User: Which surface of this Micromonosporaceae anti-sigma factor antagonist does the nanobody cover?

Target: MELLLSSEQGHDCTIVAVTGDLDLSTSHQLRRRLQTAIEEGARQVVVDLGGVGFMDSSALGMLVVTFKQLRNLGGRLCLAAPRGITRTVIEITAVDKAIDVYDTVAEAEASAAGR

Starting nanobody: QVQLQESGGGLVQAGGSLRLSCAASGGTSSLVAMAWFRQAPGKAREFAAGILIGIGFTDYEDSVKGRFTISRDNAKNTMYLQMNSLKPEDTAVYYCAAASSSGKARISEESSYDYWGKGTQVTVSS

Folding the sequences together gives this model.
């Protein structure tokens, strides 16, 4: 029940990579990592979902809250590389009508460069 | 097949409140988003507020943020718009809209929405 989390500086953005299952029992770990990045000044944030095997709607809810927080600070949160069930949850919830979702981390980094 | 019916419009004095309702019927289990758009006389129809049904994400046009609240009762398939601190510039026909597709159009874009109500008039007098 633990996530593996890493943070990297990309081109004009902060990339937070997530490995493991994102659900009610684990999403607080990601939320805390994102809050730390924001406190340290991150404003363009990419959440890399490539290592996420399962994600439920409660985890998406947490990401939406962080998205709104970053938008209020003049920043941006986007999602990258959702796979399998994770992509299905994004489609069912239509979260991509609110948050930008990219097929790859490289595409998400490129979008930050134009900001 | 989805049908949308707005209600709750009317005449109200500036500073007053109204609550709009939009009842959805038909094949509503496929809906992913709902929104309110408004069209003032002589103006293009514009986004006012929207909600993603599955996760409850809400968003608002800047001029109504803090004064309008969108909500939805999933059991009744009914969306609401609570409008407080109304101003004469809020005068418009308010349209309910619903989407059954997760395509790339944004919650604030008319092209996101497949179904539209007939609209309800809101008039705010000074």
């Amino acid at each position: 029940m633990e996530l593996l989390l890493s943070s990297e500086q990309g081109h004009d953005c902060t990339i937070v990579a997530v490995t493991g299952d994102l659900d009610l029992s684990t999403s607080h770990q990601l939320r805390r990592r994102l809050q730390t990045a924001i406190e340290e000044g991150a404003r363009q944030v990419v959440v890399d979902l490539g290592g996420v095997g399962f994600m439920d709607s409660s985890a998406l809810g947490m990401l939406v809250v962080t998205f709104k927080q970053l938008r209020n600070l003049g920043g941006r949160l986007c999602l990258a590389a959702p796979r399998g069930i994770t992509r299905t949850v994004i489609e069912i919830t239509a979260v991509d009508k609110a948050i930008d979702v990219y097929d790859t981390v490289a595409e998400a980094e490129a979008s930050a460069a134009g900001r | 097949q989805v049908q949308l019916q707005e209600s709750g419009g009317g005449l109200v004095q500036a500073g007053g409140s109204l609550r709009l309702s939009c009842a959805a019927s038909g094949g509503t289990s496929s809906l992913v988003a709902m929104a309110w758009f408004r069209q003032a006389p002589g103006k293009a129809r514009e986004f006012a507020a929207g909600i993603l049904i599955g996760i409850g994400f809400t968003d608002y046009e800047d001029s109504v943020k803090g004064r309008f609240t969108i909500s939805r009762d999933n059991a009744k398939n009914t969306m609401y718009l609570q409008m407080n601190s109304l101003k004469p510039e809020d005068t418009a026909v308010y349209y309910c809209a619903a989407a059954s597709s997760s395509g790339k159009a944004r919650i604030s874009e008319e092209s996101s929405y497949d179904y539209w109500g007939k609209g309800t008039q809101v008039t705010v007098s000074s």

Advisor: It covers a mostly helical patch. CDR2 lies against target V64, F67, K68, R71 and the stretch around V95, while CDR3 meets target residues between E91 and D100. Numbering is sequential along each chain, not an antibody scheme. All structures are computed, and each outcome comes from comparing predicted interfaces, with nothing measured.

User: The starting design is the first parent, meaning the best so far. What follows from editing its L to M at position 52 and S to I at position 102?

Advisor: The pair scores far below the parent. Binder L52 packs against target A94 and K97, and binder S102 against E91 and A94. The variant cannot be placed reliably, and neither edit can be blamed alone.

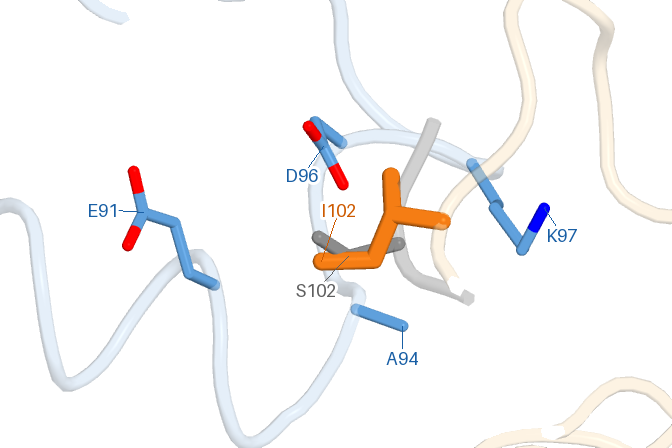
S to I at position 102, overlaid on the parent's pose, with the old side chain gray, the new orange, and target E91, A94, D96 and K97 blue. These views use one predicted model apiece and draw its polar contacts as dashes; a bond that most other predictions lack is treated as absent in the text.

User: And L to W at position 52?

Advisor: This is predicted to impair binding greatly. No dependable pose emerges, but the large indole may not fit where leucine meets target A94 and K97.

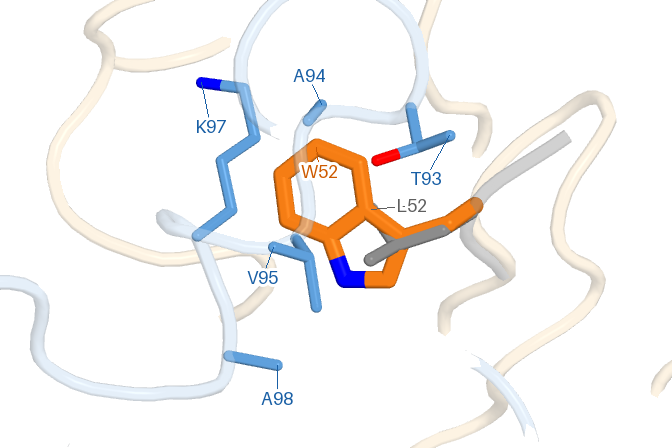
L to W at position 52, overlaid on the parent's pose, near target A94, V95 and K97.

User: What about S to N at position 101, in CDR3?

Advisor: It scores about level with the parent, which stays. Serine's backbone hydrogen bond to target K97 gives way to a glancing contact, so that bond seems dispensable.

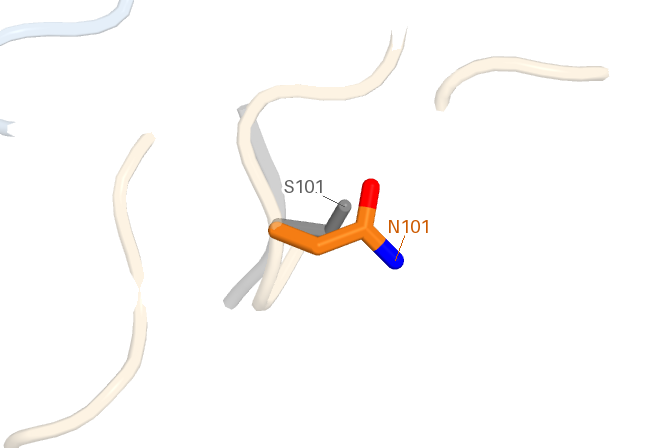
S to N at position 101, with no target residue close enough to draw.

User: How does S to Y at position 112, also in CDR3, fare?

Advisor: It scores below the parent. Serine hydrogen-bonds to target K97. Tyrosine probably holds its hydroxyl too far out to substitute, though its placement is uncertain.

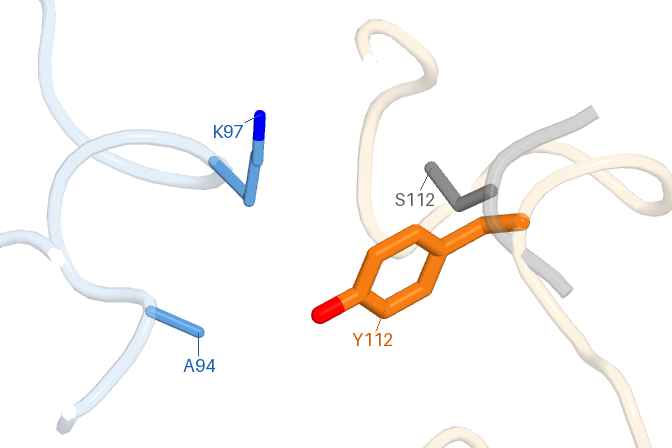
S to Y at position 112, beside target A94 and K97.

User: What does F to L at position 57 do?

Advisor: It is predicted to impair binding severely. This CDR2 ring rests against target V64, F67, K68 and A98. Leucine may cover that broad surface poorly, but there is no trustworthy pose to check.

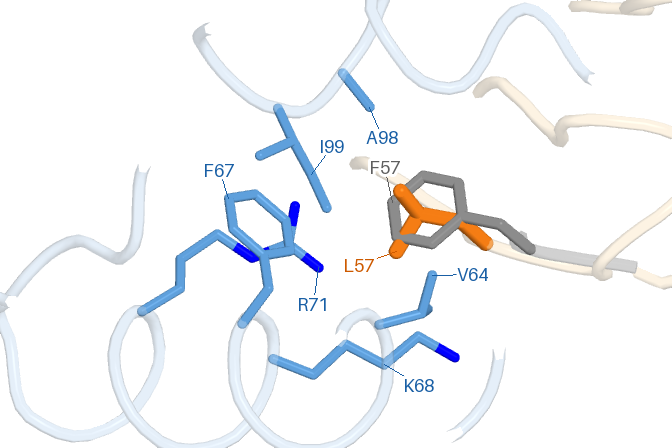
F to L at position 57, with target V64, F67, K68 and A98.

User: And L to R at position 52?

Advisor: Arginine scores far below the parent. The complex is uncertain, but a positive charge plausibly suits neither nonpolar A94 nor positive K97, leucine's target partners.

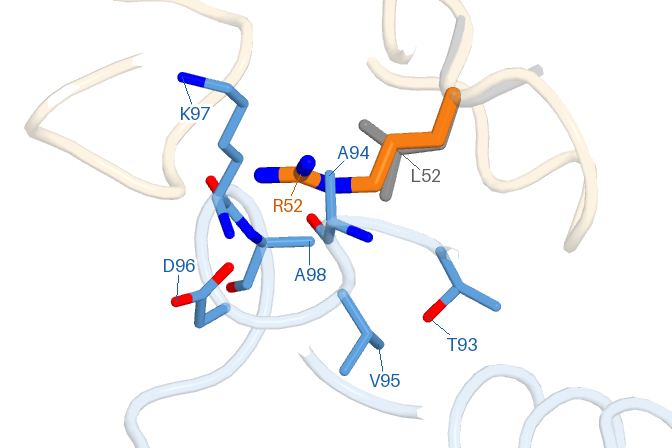
L to R at position 52, overlaid on the parent's pose, near target A94, D96 and K97.

User: What about F to I at position 57 with S to N at position 102?

Advisor: Together they score far below the parent, with no reliable pose. Losing the ring against target V64 and F67 is a plausible cause, although this round also alters the serine beside target E91 and A94.

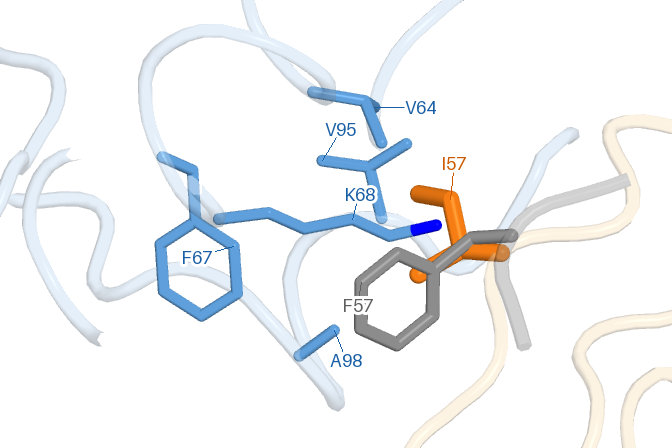
F to I at position 57, with target V64, F67, K68 and A98.

User: How about L to I at position 52?

Advisor: This is predicted to impair binding, less severely than the earlier replacements there. The pose is unsettled. Isoleucine matches leucine in size but branches differently, so shape probably matters against target A94 and K97.

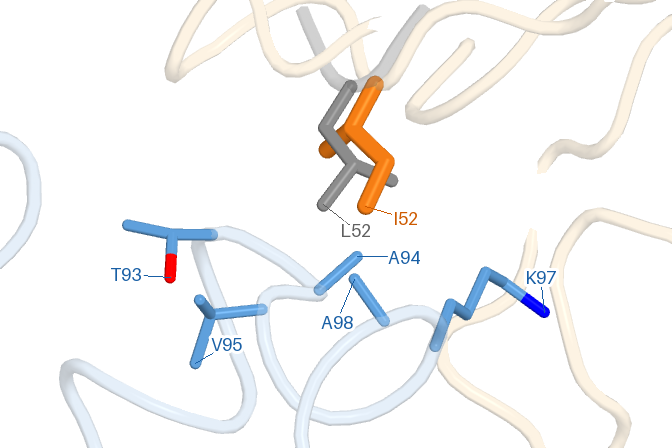
L to I at position 52, near target A94, V95 and K97.

User: What comes of I to H at position 55 with R to K at position 106?

Advisor: The combination scores below the parent. In CDR2, histidine keeps target V95 but trades T93 for V64, placing a polar ring among nonpolar groups. In CDR3, lysine keeps the salt bridge to target D100 and the bond to D96's backbone, but loses A98. This round cannot separate their effects.

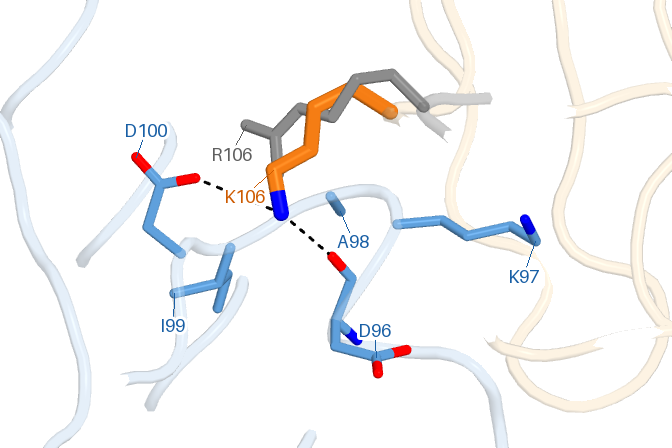
R to K at position 106, with target D96, K97, A98 and D100.

User: And S to N at position 112?

Advisor: It scores below the parent. Where asparagine sits is unclear, but this and the tyrosine result suggest that serine's small size suits its hydrogen bond to target K97.

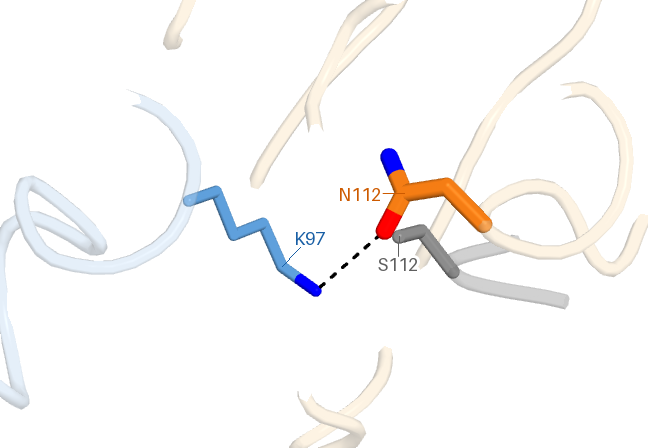
S to N at position 112, beside target K97.

User: What about A to N at position 33, in CDR1?

Advisor: This is predicted to improve binding, and the variant becomes the parent. Alanine only grazes target K97, whereas asparagine packs against it and forms a hydrogen bond, the likely source of the gain. Binder S112 also adds a backbone bond to K97 as binder A105 loses one, and binder L52 exchanges K97 for target V95.

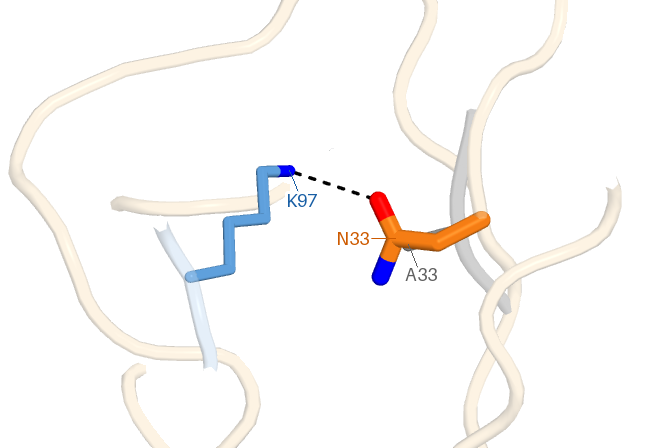
A to N at position 33, beside target K97.

User: From that parent, what do N to W at position 33 and S to R at position 101 do?

Advisor: They score far below it and leave the pose unresolved. Both original residues hydrogen-bond to target K97. Tryptophan might crowd that lysine, or arginine might repel it.

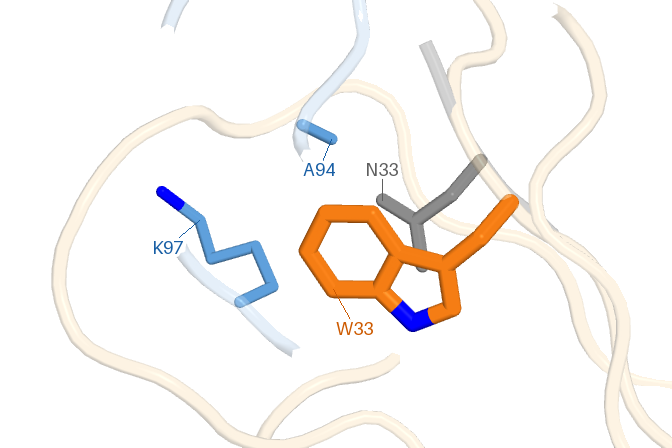
N to W at position 33, with target A94 and K97.

User: And N to Y at position 33 with G to N at position 103?

Advisor: This pair is predicted to impair binding greatly, and no firm pose results. Tyrosine removes the amide bonded to target K97, while asparagine adds bulk where the CDR3 glycine skims target D96 and K97. Either could be responsible.

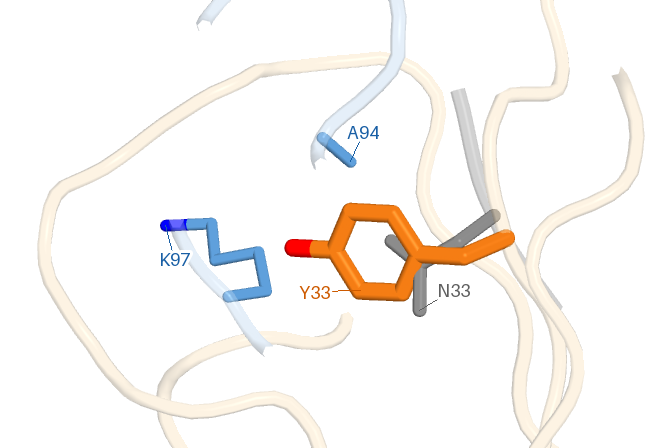
N to Y at position 33, with target A94 and K97.

User: How does A to P at position 105 fare?

Advisor: Proline scores below the parent. Both residues only brush target K97, but binder N33 loses its hydrogen bond to that lysine. Proline's constrained backbone may reshape CDR3 and disturb the site indirectly.

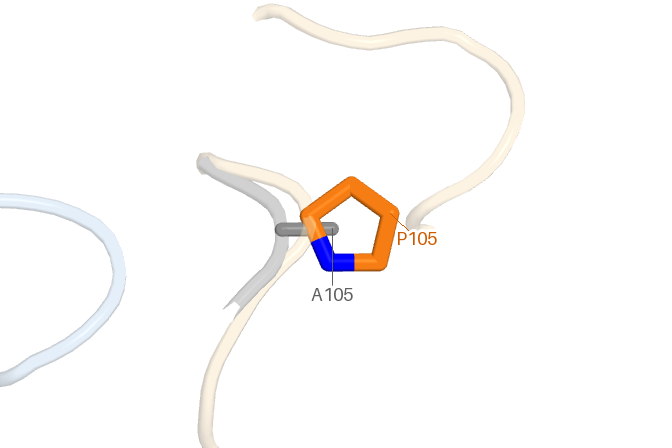
A to P at position 105, with no target residue near enough to show.

User: What about E to G at position 109?

Advisor: It is predicted to impair binding. Neither residue at this CDR3 position touches the target consistently, so contacts do not explain the result.

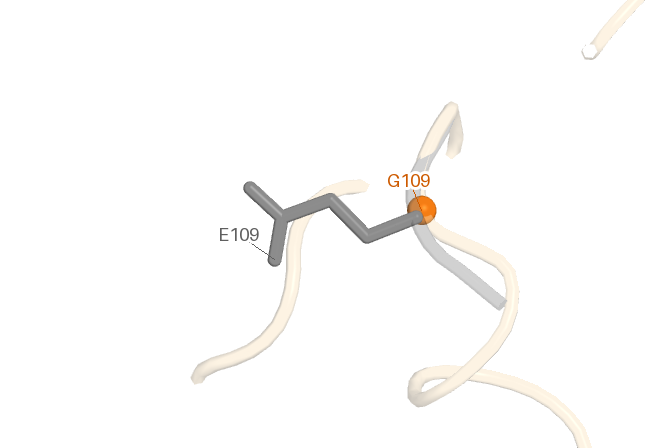
E to G at position 109, with no target residue within drawing range.

User: And R to K at position 106 by itself?

Advisor: It scores above the parent and is carried forward. Both side chains form a salt bridge with target D100. Arginine here bonds to target A98's backbone, whereas lysine bonds to D96's backbone and lies against K97. Binder L52 loses target V95. The compact ammonium group may fit better. That casts suspicion on histidine in the earlier pairing, though the parent then lacks N33.

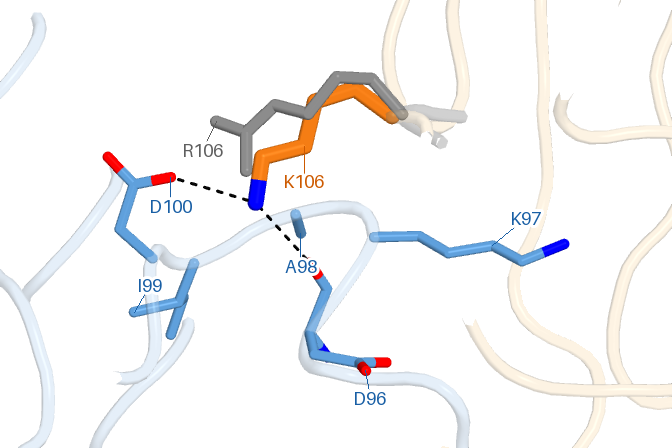
R to K at position 106, with target D96, K97, A98 and D100.

User: What follows from G to I at position 54 with I to V at position 55?

Advisor: The pair scores above the parent and replaces it. Glycine has no lasting contact, while isoleucine reaches target I92 and T93. Valine keeps target T93 and V95 and adds L60 and G61. Binder L52 regains V95, and binder T58 adds a hydrogen bond to target K68. Broader nonpolar packing by CDR2 probably helps, but neither edit is isolated.

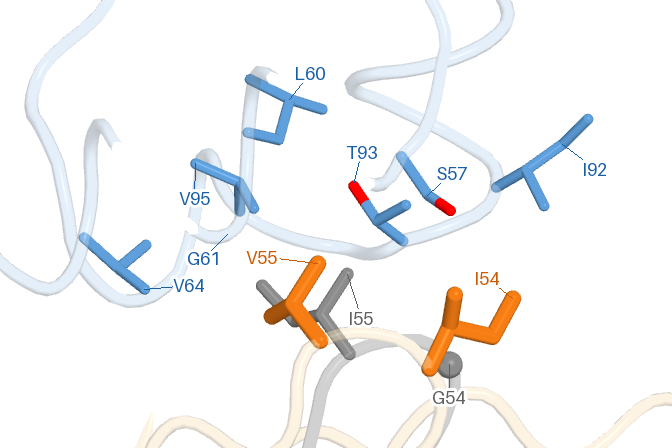
G to I at position 54 and I to V at position 55, with target L60, G61, I92, T93 and V95.

User: What does F to L at position 57 do in this parent?

Advisor: It scores far below the parent. Leucine still touches target V64, F67, K68 and A98, but its neighbours shift. Binder V55 trades target G61 and T93 for V64, and binder T58's backbone bond moves from target K68 to R71. The larger ring may be what seats CDR2.

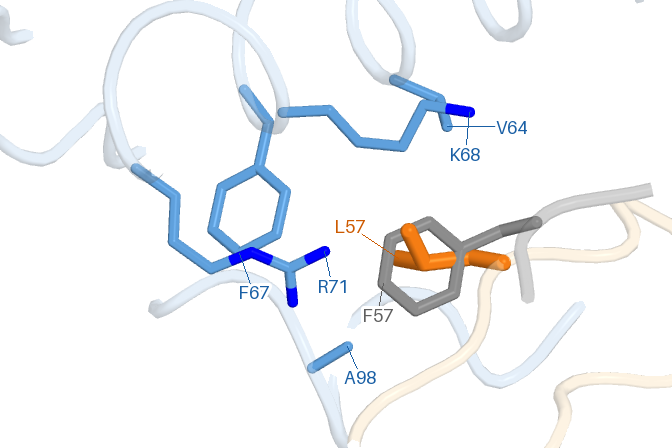
F to L at position 57, with target V64, F67, K68, R71 and A98.

User: Which design is best overall?

Advisor: It combines A to N at position 33, G to I at position 54, I to V at position 55 and R to K at position 106. It scores far above the start, with a confidently predicted interface.

Sequence: QVQLQESGGGLVQAGGSLRLSCAASGGTSSLVNMAWFRQAPGKAREFAAGILIIVGFTDYEDSVKGRFTISRDNAKNTMYLQMNSLKPEDTAVYYCAAASSSGKAKISEESSYDYWGKGTQVTVSS

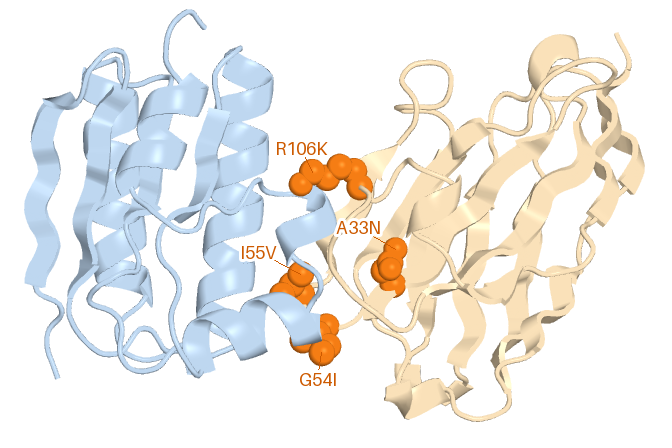
The whole final complex, target pale blue and binder pale orange, with side chains that differ from the start as orange spheres.

User: What does this target want from a binder?

Advisor: The predictions favor closely fitted nonpolar side chains in CDR2: phenylalanine at 57 against target V64 and F67, leucine at 52 against A94 and V95, and isoleucine with valine at 54 and 55, reaching I92 and L60. Alongside, binder T58 hydrogen-bonds to target K68, and binder D59 pairs with target R71.

They also favor compact polar partners for target K97, namely binder N33 and S112, supported by binder I107's backbone, with lysine at 106 bridging to target D100.

They argue against replacing binder F57 or L52, even conservatively, enlarging S112, or placing proline at 105 or glycine at 109. Aromatics at 33 and histidine at 55 also look unfavorable, although they appear only alongside other edits.